# Designing a minibinder for a Gordonia VbhA domain protein

The target is an antitoxin VbhA domain-containing protein from Gordonia.

Target sequence: MTDHRPELRFSAALTPLTARQKADLIGTLGSAMHEGLDPDDEFVATMVALRLGDLSRDELLATWRRA

Starting binder: SMRKLIVVMLVNSIGADKALDILYDLAEKLGVKLERKFEGMSKTEKLAEGIKIMGEPNPEYAEAVIDKLLKADEKKQKAEAAQ

Structure prediction before any mutation:
């Protein structure tokens, strides 16, 4: 079912975030969907890792160099 | 794509005006031809413009944009954590 709201669909991945971080990322997911993008589990996990400090800026940029 | 999705996050984090300024300033610096048109645009229209710009295939530009947006985002996150 594609009718899931991002706060429900990604609930488990969002759990480690603070309430503010979670609200911000949920808003980002909604904006992306409104623009016709399709955020997936990989995107959400990446953004959560970034916000928690588990992923550095350099590590994120390196993933695009491989693309 | 991941690149476009990350731009959405960064625009929402640092604000559409600052994000677009970074995009256009880097375009001028790196010789990428972009039409400045964010005057009078809504926040939603500015977001759509940022997504469109990140669809362009210039990898040097794309990396420079994301790097600078991430630095601005990190600065904002540190400032909020200190309050």
């Amino acid at each position: 079912m594609t009718d899931h709201r991002p706060e429900l669909r990604f609930s488990a991945a969002l759990t480690p975030l603070t309430a503010r971080q979670k609200a911000d990322l949920i808003g980002t997911l909604g904006s992306a969907m409104h623009e016709g993008l399709d955020p997936d589990d990989e995107f959400v996990a990446t953004m959560v890792a970034l916000r928690l400090g588990d992923l550095s800026r350099d590590e994120l940029l390196a993933t695009w160099r491989r693309a | 794509s991941m690149r476009k999705l990350i731009v959405v996050m960064l625009v929402n984090s640092i604000g559409a005006d600052k994000a677009l300024d970074i995009l256009y300033d880097l375009a001028e610096k790196l010789g990428v031809k972009l039409e400045r048109k964010f005057e009078g645009m809504s926040k939603t229209e500015k977001l759509a413009e940022g997504i469109k710009i990140m669809g362009e295939p210039n990898p040097e530009y794309a990396e420079a944009v994301i790097d600078k947006l991430l630095k601005a985002d990190e600065k904002k996150q540190k400032a909020e954590a200190a309050q």

Nothing here rests on binding measurements; every structure and effect is predicted.

## Helix 4 and the target's arginines

The first design combines M2V, L47A, E63Y and E74D, and is predicted to bind more loosely than the starting binder, which remains the running best. The binder's E63, on helix 4, forms a salt bridge with target R65. Tyrosine replaces this with a hydrogen bond and adds contact with target L61 and W64. Meanwhile, valine at position 2 on helix 1 loses target E42 and F43, and alanine at position 47 on helix 3 hardly reaches target E35. These losses may outweigh what the ring adds.

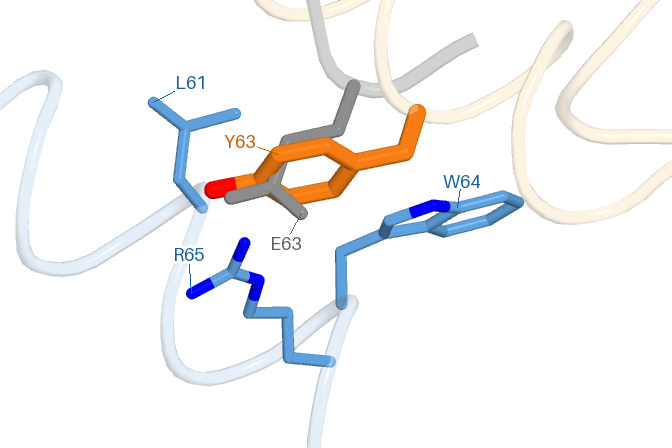
E63Y beside target L61, W64 and R65, with the old side chain in gray, the new one in orange and target residues in blue. In every panel, a dashed line is a polar contact in that particular model; the text follows the consensus of the predictions, so the two can differ.

In the next design, E63M, L70M, E74A and Q77S appear to compromise predicted binding severely. No reliable complex emerges, so only the old contacts can guide us. Methionine cannot keep the salt bridge to target R65, and serine may be too short to reach target R51 as Q77 does. L70M also reshapes a side chain lying against target R57, L60 and L61.

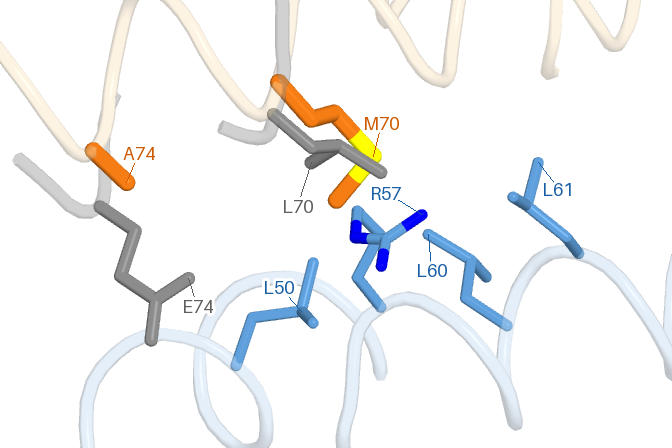
L70M and E74A with target L50, R57, L60 and L61.

As a result of K4Y and Q77E, predicted affinity falls sharply. In the running best, K4 rests against target L37 and Q77 against target R51. Glutamate would seem to suit an arginine neighbor, but the variant has no dependable pose, and the old contacts do not explain why.

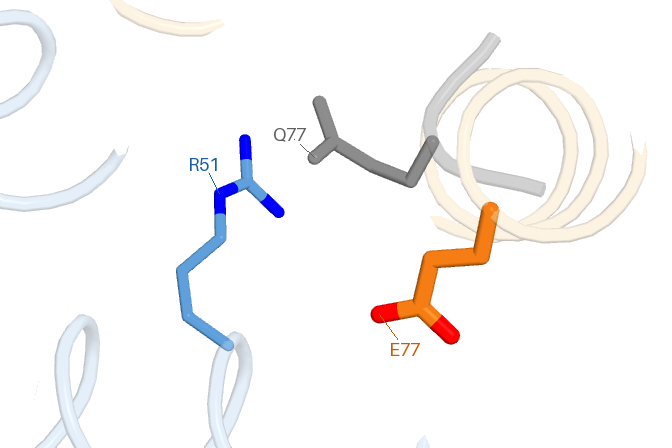
Q77E near target R51, with the variant laid onto the earlier design's pose.

Carrying L70I and Q77D, the binder is expected to attach far less firmly. Isoleucine branches closer to the backbone than leucine and may fit target L60 and L61 less well, while aspartate shortens the reach toward target R51. The binding arrangement is too uncertain to test either idea.

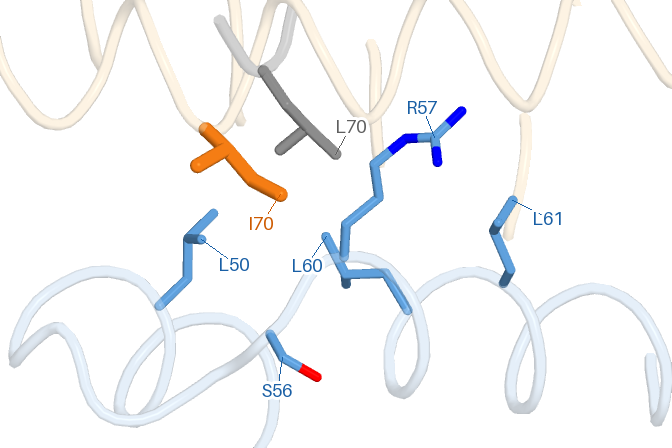
L70I among target L50, S56, R57, L60 and L61.

A design with R3F, L47V, D73L and E80D is likely to be much looser than the running best, and the model cannot place it with confidence. The clearest chemical loss is at the binder's D73, since leucine cannot form its salt bridge with target R51. L47V shortens a side chain touching target E35, whereas R3 and E80 only graze target W64 and R20, respectively.

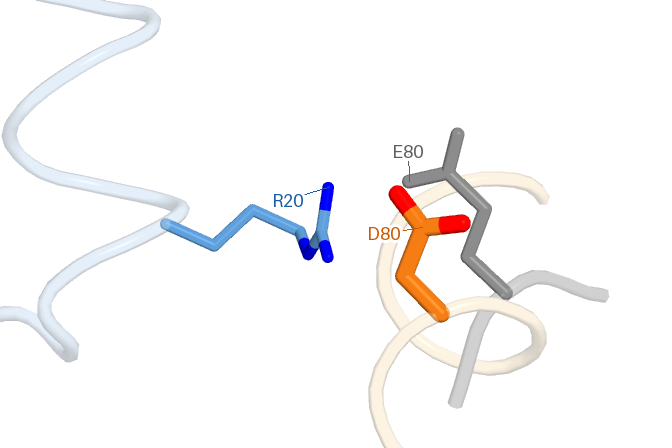
E80D near target R20.

Together, R3Y and D73E appear to weaken binding in the model. The longer acid keeps the salt bridge to target R51 and also touches target L50, while tyrosine only brushes target W64, as arginine did. However, the pose shifts. Despite new contacts elsewhere on helix 1, the binder's M2 leaves target E42 and F43, and L5 leaves target L37. Preserving a salt bridge does not guarantee that the rest of an interface stays put.

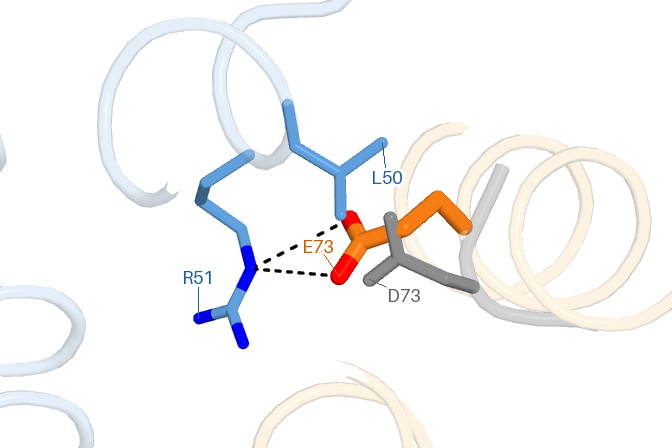
D73E with target L50 and R51, the old binder laid onto the new pose.

## The hydrophobic contacts of helices 1 and 4

With M2R, L5I, I51R and Q77V, predicted affinity drops steeply, and no credible pose remains. The binder's M2 and L5 normally cover a largely nonpolar patch that includes target L37, P39 and F43. Adding charge and altering branching there could disturb the fit. The other mutations change the binder's contacts with target E35 and R51, so the cause cannot be narrowed down.

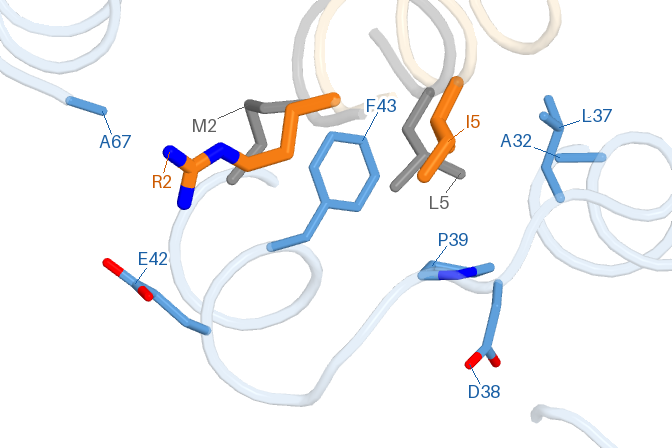
L5I and M2R with target A32, L37, D38, P39, E42, F43 and A67.

Bearing A48V and I66E, the binder is predicted to hold the target much less firmly. A48 makes only a glancing contact with target E35, but I66 sits against target L61 and W64. Although the new pose is unresolved, the cost of placing a charge against these hydrophobic side chains is a plausible explanation.

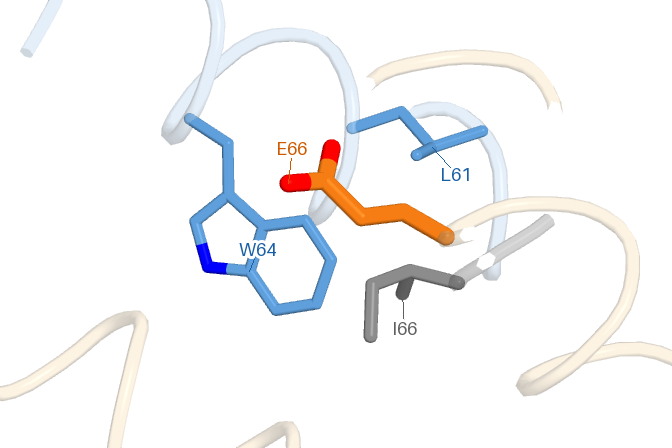
I66E beside target L61 and W64.

The design with L5W and D67F is predicted to be far tighter than the running best. Tryptophan keeps leucine's contacts with target L37, P39 and F43 and extends to L29 and A32, covering more nonpolar surface. Phenylalanine stays against target L61 but gives up the salt bridge to target R57. Elsewhere, the binder's R3 gains a hydrogen bond to the backbone of target W64, while N12 loses one to target S31. Neither mutation is tested alone, and both carry forward into the new running best.

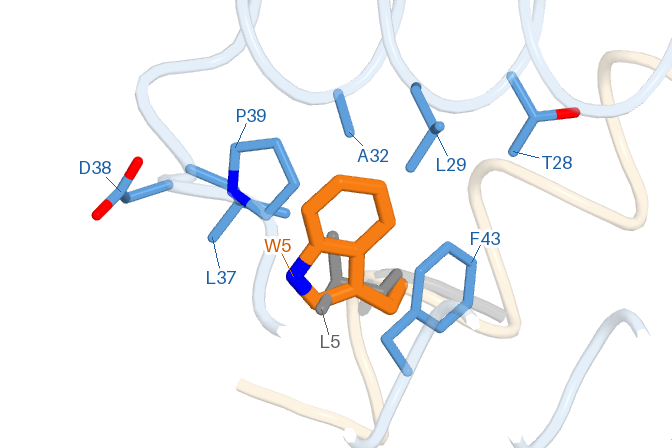
L5W with target T28, L29, A32, L37, D38, P39 and F43.

Adding V8I, D73N, E74I and E80Q appears to undermine predicted binding badly. The binder's D73 and E74 now form salt bridges with target R51 and R57, and the mutations remove both charges. V8I also adds bulk against target S31 and A32. Easing the repulsion between E80 and target D24 evidently does not compensate, though there is no trustworthy complex to inspect.

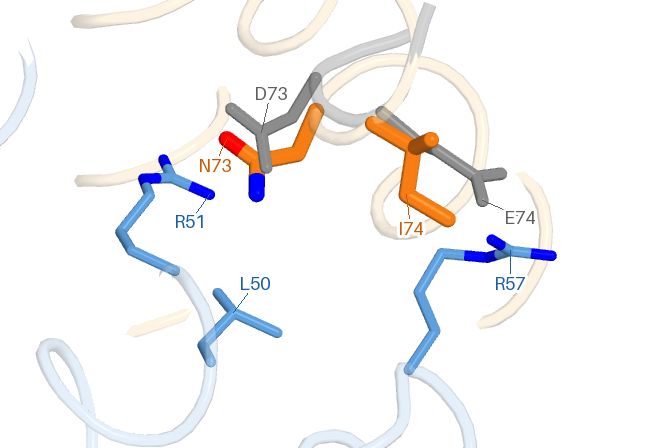
E74I and D73N near target L50, R51 and R57, with the variant laid onto the earlier design's pose.

## Helix 1 and the neighboring edge of helix 3

As a result of M9F, T44D, Q77R and E80K, computed affinity decreases greatly and the pose becomes uncertain. The binder's flexible M9 lies against target T28 and M47, where a rigid ring may fit poorly. The other mutations each risk bringing like charges together: position 44 is near target E35, 77 near R51 and 80 near R20.

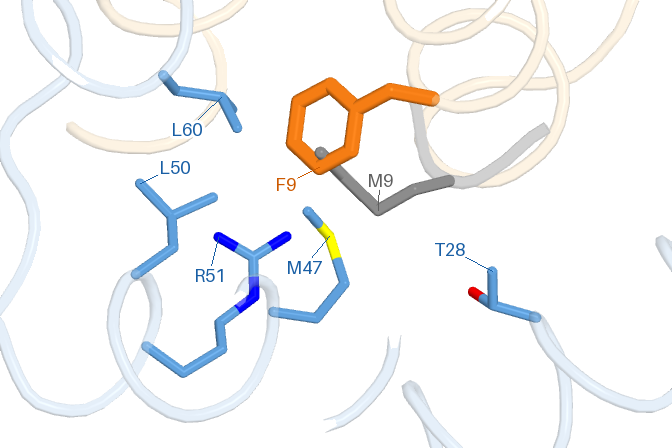
M9F near target T28, M47, L50, R51 and L60, with the variant laid onto the earlier design's pose.

Carrying M9F, A62L, F67Y and L70Q, the binder is expected to attach much more weakly, again without a convincing pose. The repeat casts suspicion on M9F but does not isolate it. A62L enlarges a residue against target W64, F67Y adds a hydroxyl near target L61, and L70Q puts a polar amide by target L60.

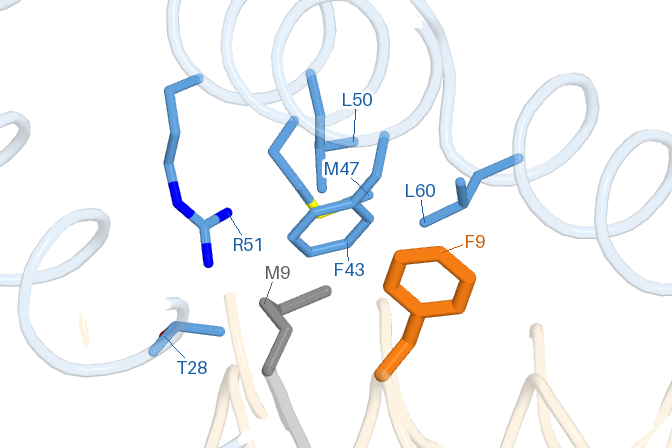
M9F near target T28, F43, M47, L50, R51 and L60, with the variant laid onto the earlier design's pose.

The combination R3L, W5Q, E45N and I66Y is likely to be far looser than the running best, and its placement is unclear. Leucine cannot make the side-chain hydrogen bonds that arginine offers the backbone of target W64 and R65. Glutamine replaces the broad ring at position 5, and tyrosine may crowd target L61 and W64. Any relief from removing the binder's E45 charge near target E35 is hidden.

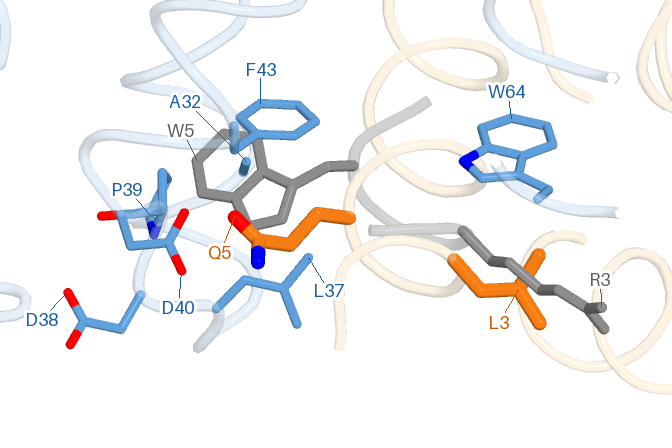
W5Q and R3L with target A32, L37, D38, P39, D40, F43 and W64.

In the model, W5N, T44I, A48I and F67D appear to boost binding. Asparagine retains only target P39 and F43 from tryptophan's contacts, so a large hydrophobic residue is not essential here. Aspartate restores the salt bridge to target R57, despite lying near target D58. I44 settles against target E35, which threonine scarcely reached, while I48 makes no lasting target contact. The binder's R3 also gains a hydrogen bond to the backbone of target A67. These gains may offset the lost ring, though no single mutation can be credited. All four carry forward as the running best.

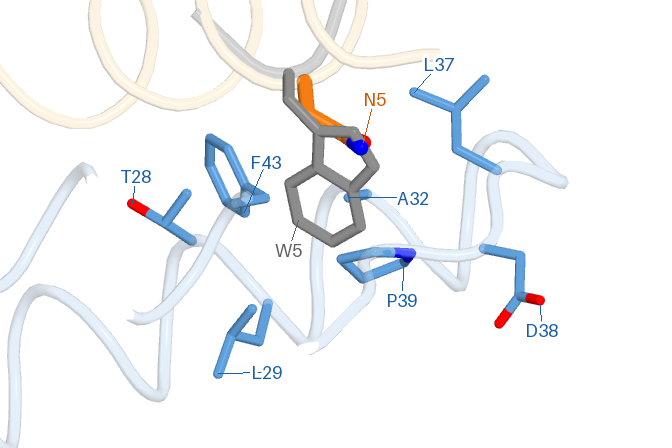
W5N with target T28, L29, A32, L37, D38, P39 and F43.

With M9S, N12H, I44H and L70D, predicted affinity declines steeply, leaving no well-defined complex. Serine removes most of the side chain that meets target T28 and M47, and aspartate puts charge beside target L60 and L61. Histidine at position 12 may not reproduce asparagine's hydrogen bonds to target T28 and the D24 backbone.

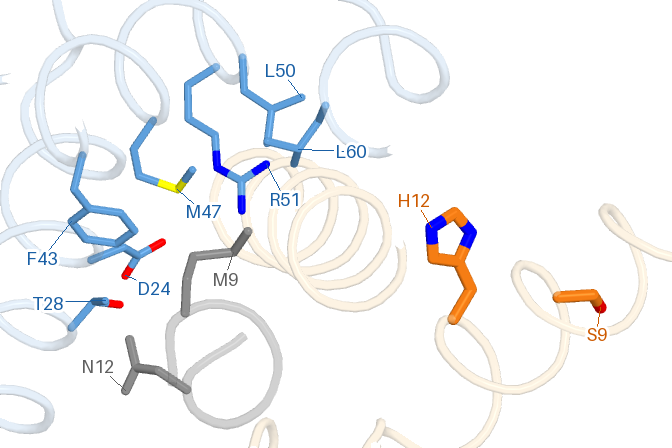
M9S and N12H near target D24, T28, F43, M47, L50, R51 and L60, with the variant laid onto the earlier design's pose.

Given V7T, M9Y, I44T and I66A, the binder is predicted to attach far less firmly. Tyrosine actually reaches further than methionine, adding target L25, L29 and F43 and a hydrogen bond to target R51. But A66 loses target L61, T44 largely withdraws from target E35, and T7 merely skims target W64. The binder's K4 and N5 also lose target L37 and P39, respectively. A richer set of contacts at one position need not improve the whole design.

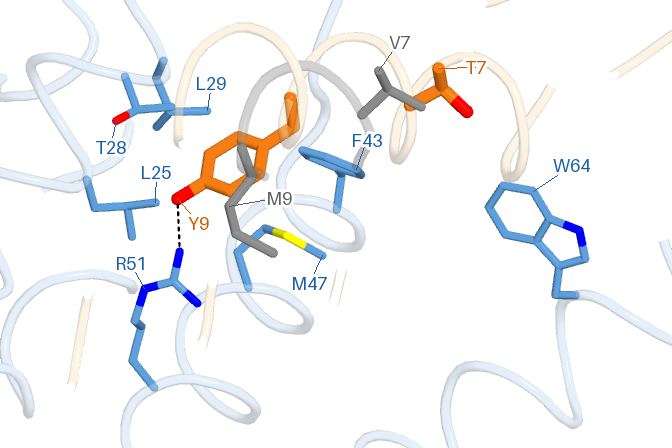
M9Y and V7T with target L25, T28, L29, F43, M47, R51 and W64.

## Around the target's C-terminus

A design with R3F and I44L is likely to bind far more loosely than the running best. Leucine preserves the contact with target E35. Phenylalanine, however, loses arginine's hydrogen bonds to the backbone of target W64, R65 and A67 and makes only faint contact with W64. This suggests R3F is the costlier mutation, since its ring has no donor to offer backbone carbonyls.

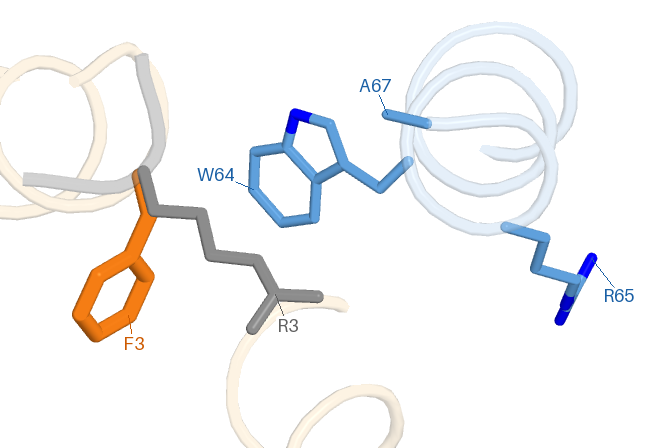
R3F beside target W64, R65 and A67.

The mutations I44L, E63L, E74V and Q77H appear to reduce predicted binding greatly. Histidine gains hydrogen bonds to target D24 and R51, and L63 adds contact with target L61. Against this, the salt bridges to target R65 and R57 at positions 63 and 74 disappear, and the binder's unchanged R3 loses its hydrogen bonds to target W64 and R65. These polar losses may explain the result, although I44L, shared with the previous design, could also contribute.

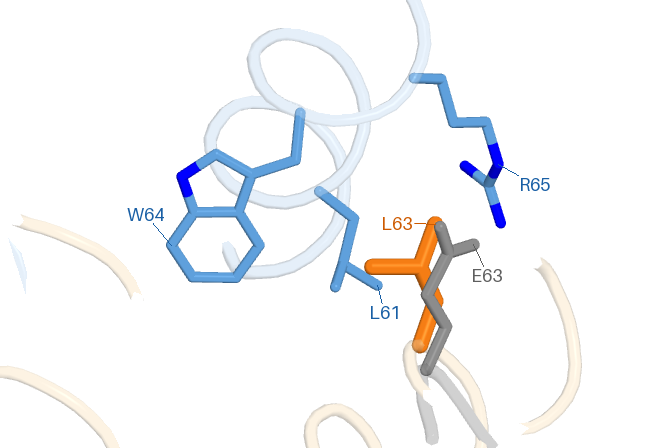
E63L beside target L61, W64 and R65.

## What the predictions favor

The best design overall comes from the W5N, T44I, A48I and F67D step. Because position 67 returns to aspartate, it differs from the start only by L5N, T44I and A48I. It is predicted to bind far better than the starting binder, with a confidently modelled interface.

Final binder: SMRKNIVVMLVNSIGADKALDILYDLAEKLGVKLERKFEGMSKIEKLIEGIKIMGEPNPEYAEAVIDKLLKADEKKQKAEAAQ

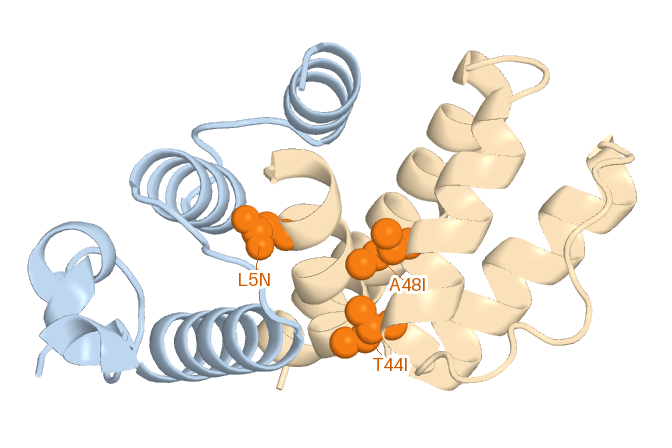
The whole final complex, with the target in pale blue, the binder in pale orange and the side chains that differ from the start as orange spheres.

On helix 1, the predictions favor arginine at position 3 for the target's C-terminal backbone and asparagine at 12 for target D24 and T28. Nonpolar M2, I6, V8 and M9 cover target F43, W64, A32 and M47. Position 5 is more permissive, with both tryptophan and asparagine appearing in improved designs. On helix 3, the best design sets isoleucine at 44 against target E35.

On helix 4, the predictions favor aliphatic I66 and L70 against target L60, L61 and W64, flanked by acids: E63 for target R65, D67 and E74 for R57, and D73 for R51. Q77 also meets target R51, and no design replacing it improves.

The changes to avoid are charges at positions 66 and 70, rings or serine at 9, replacement of R3, and removal of several acidic partners of the target's arginines at once. Since every design carries multiple mutations, these preferences remain inferences from combinations.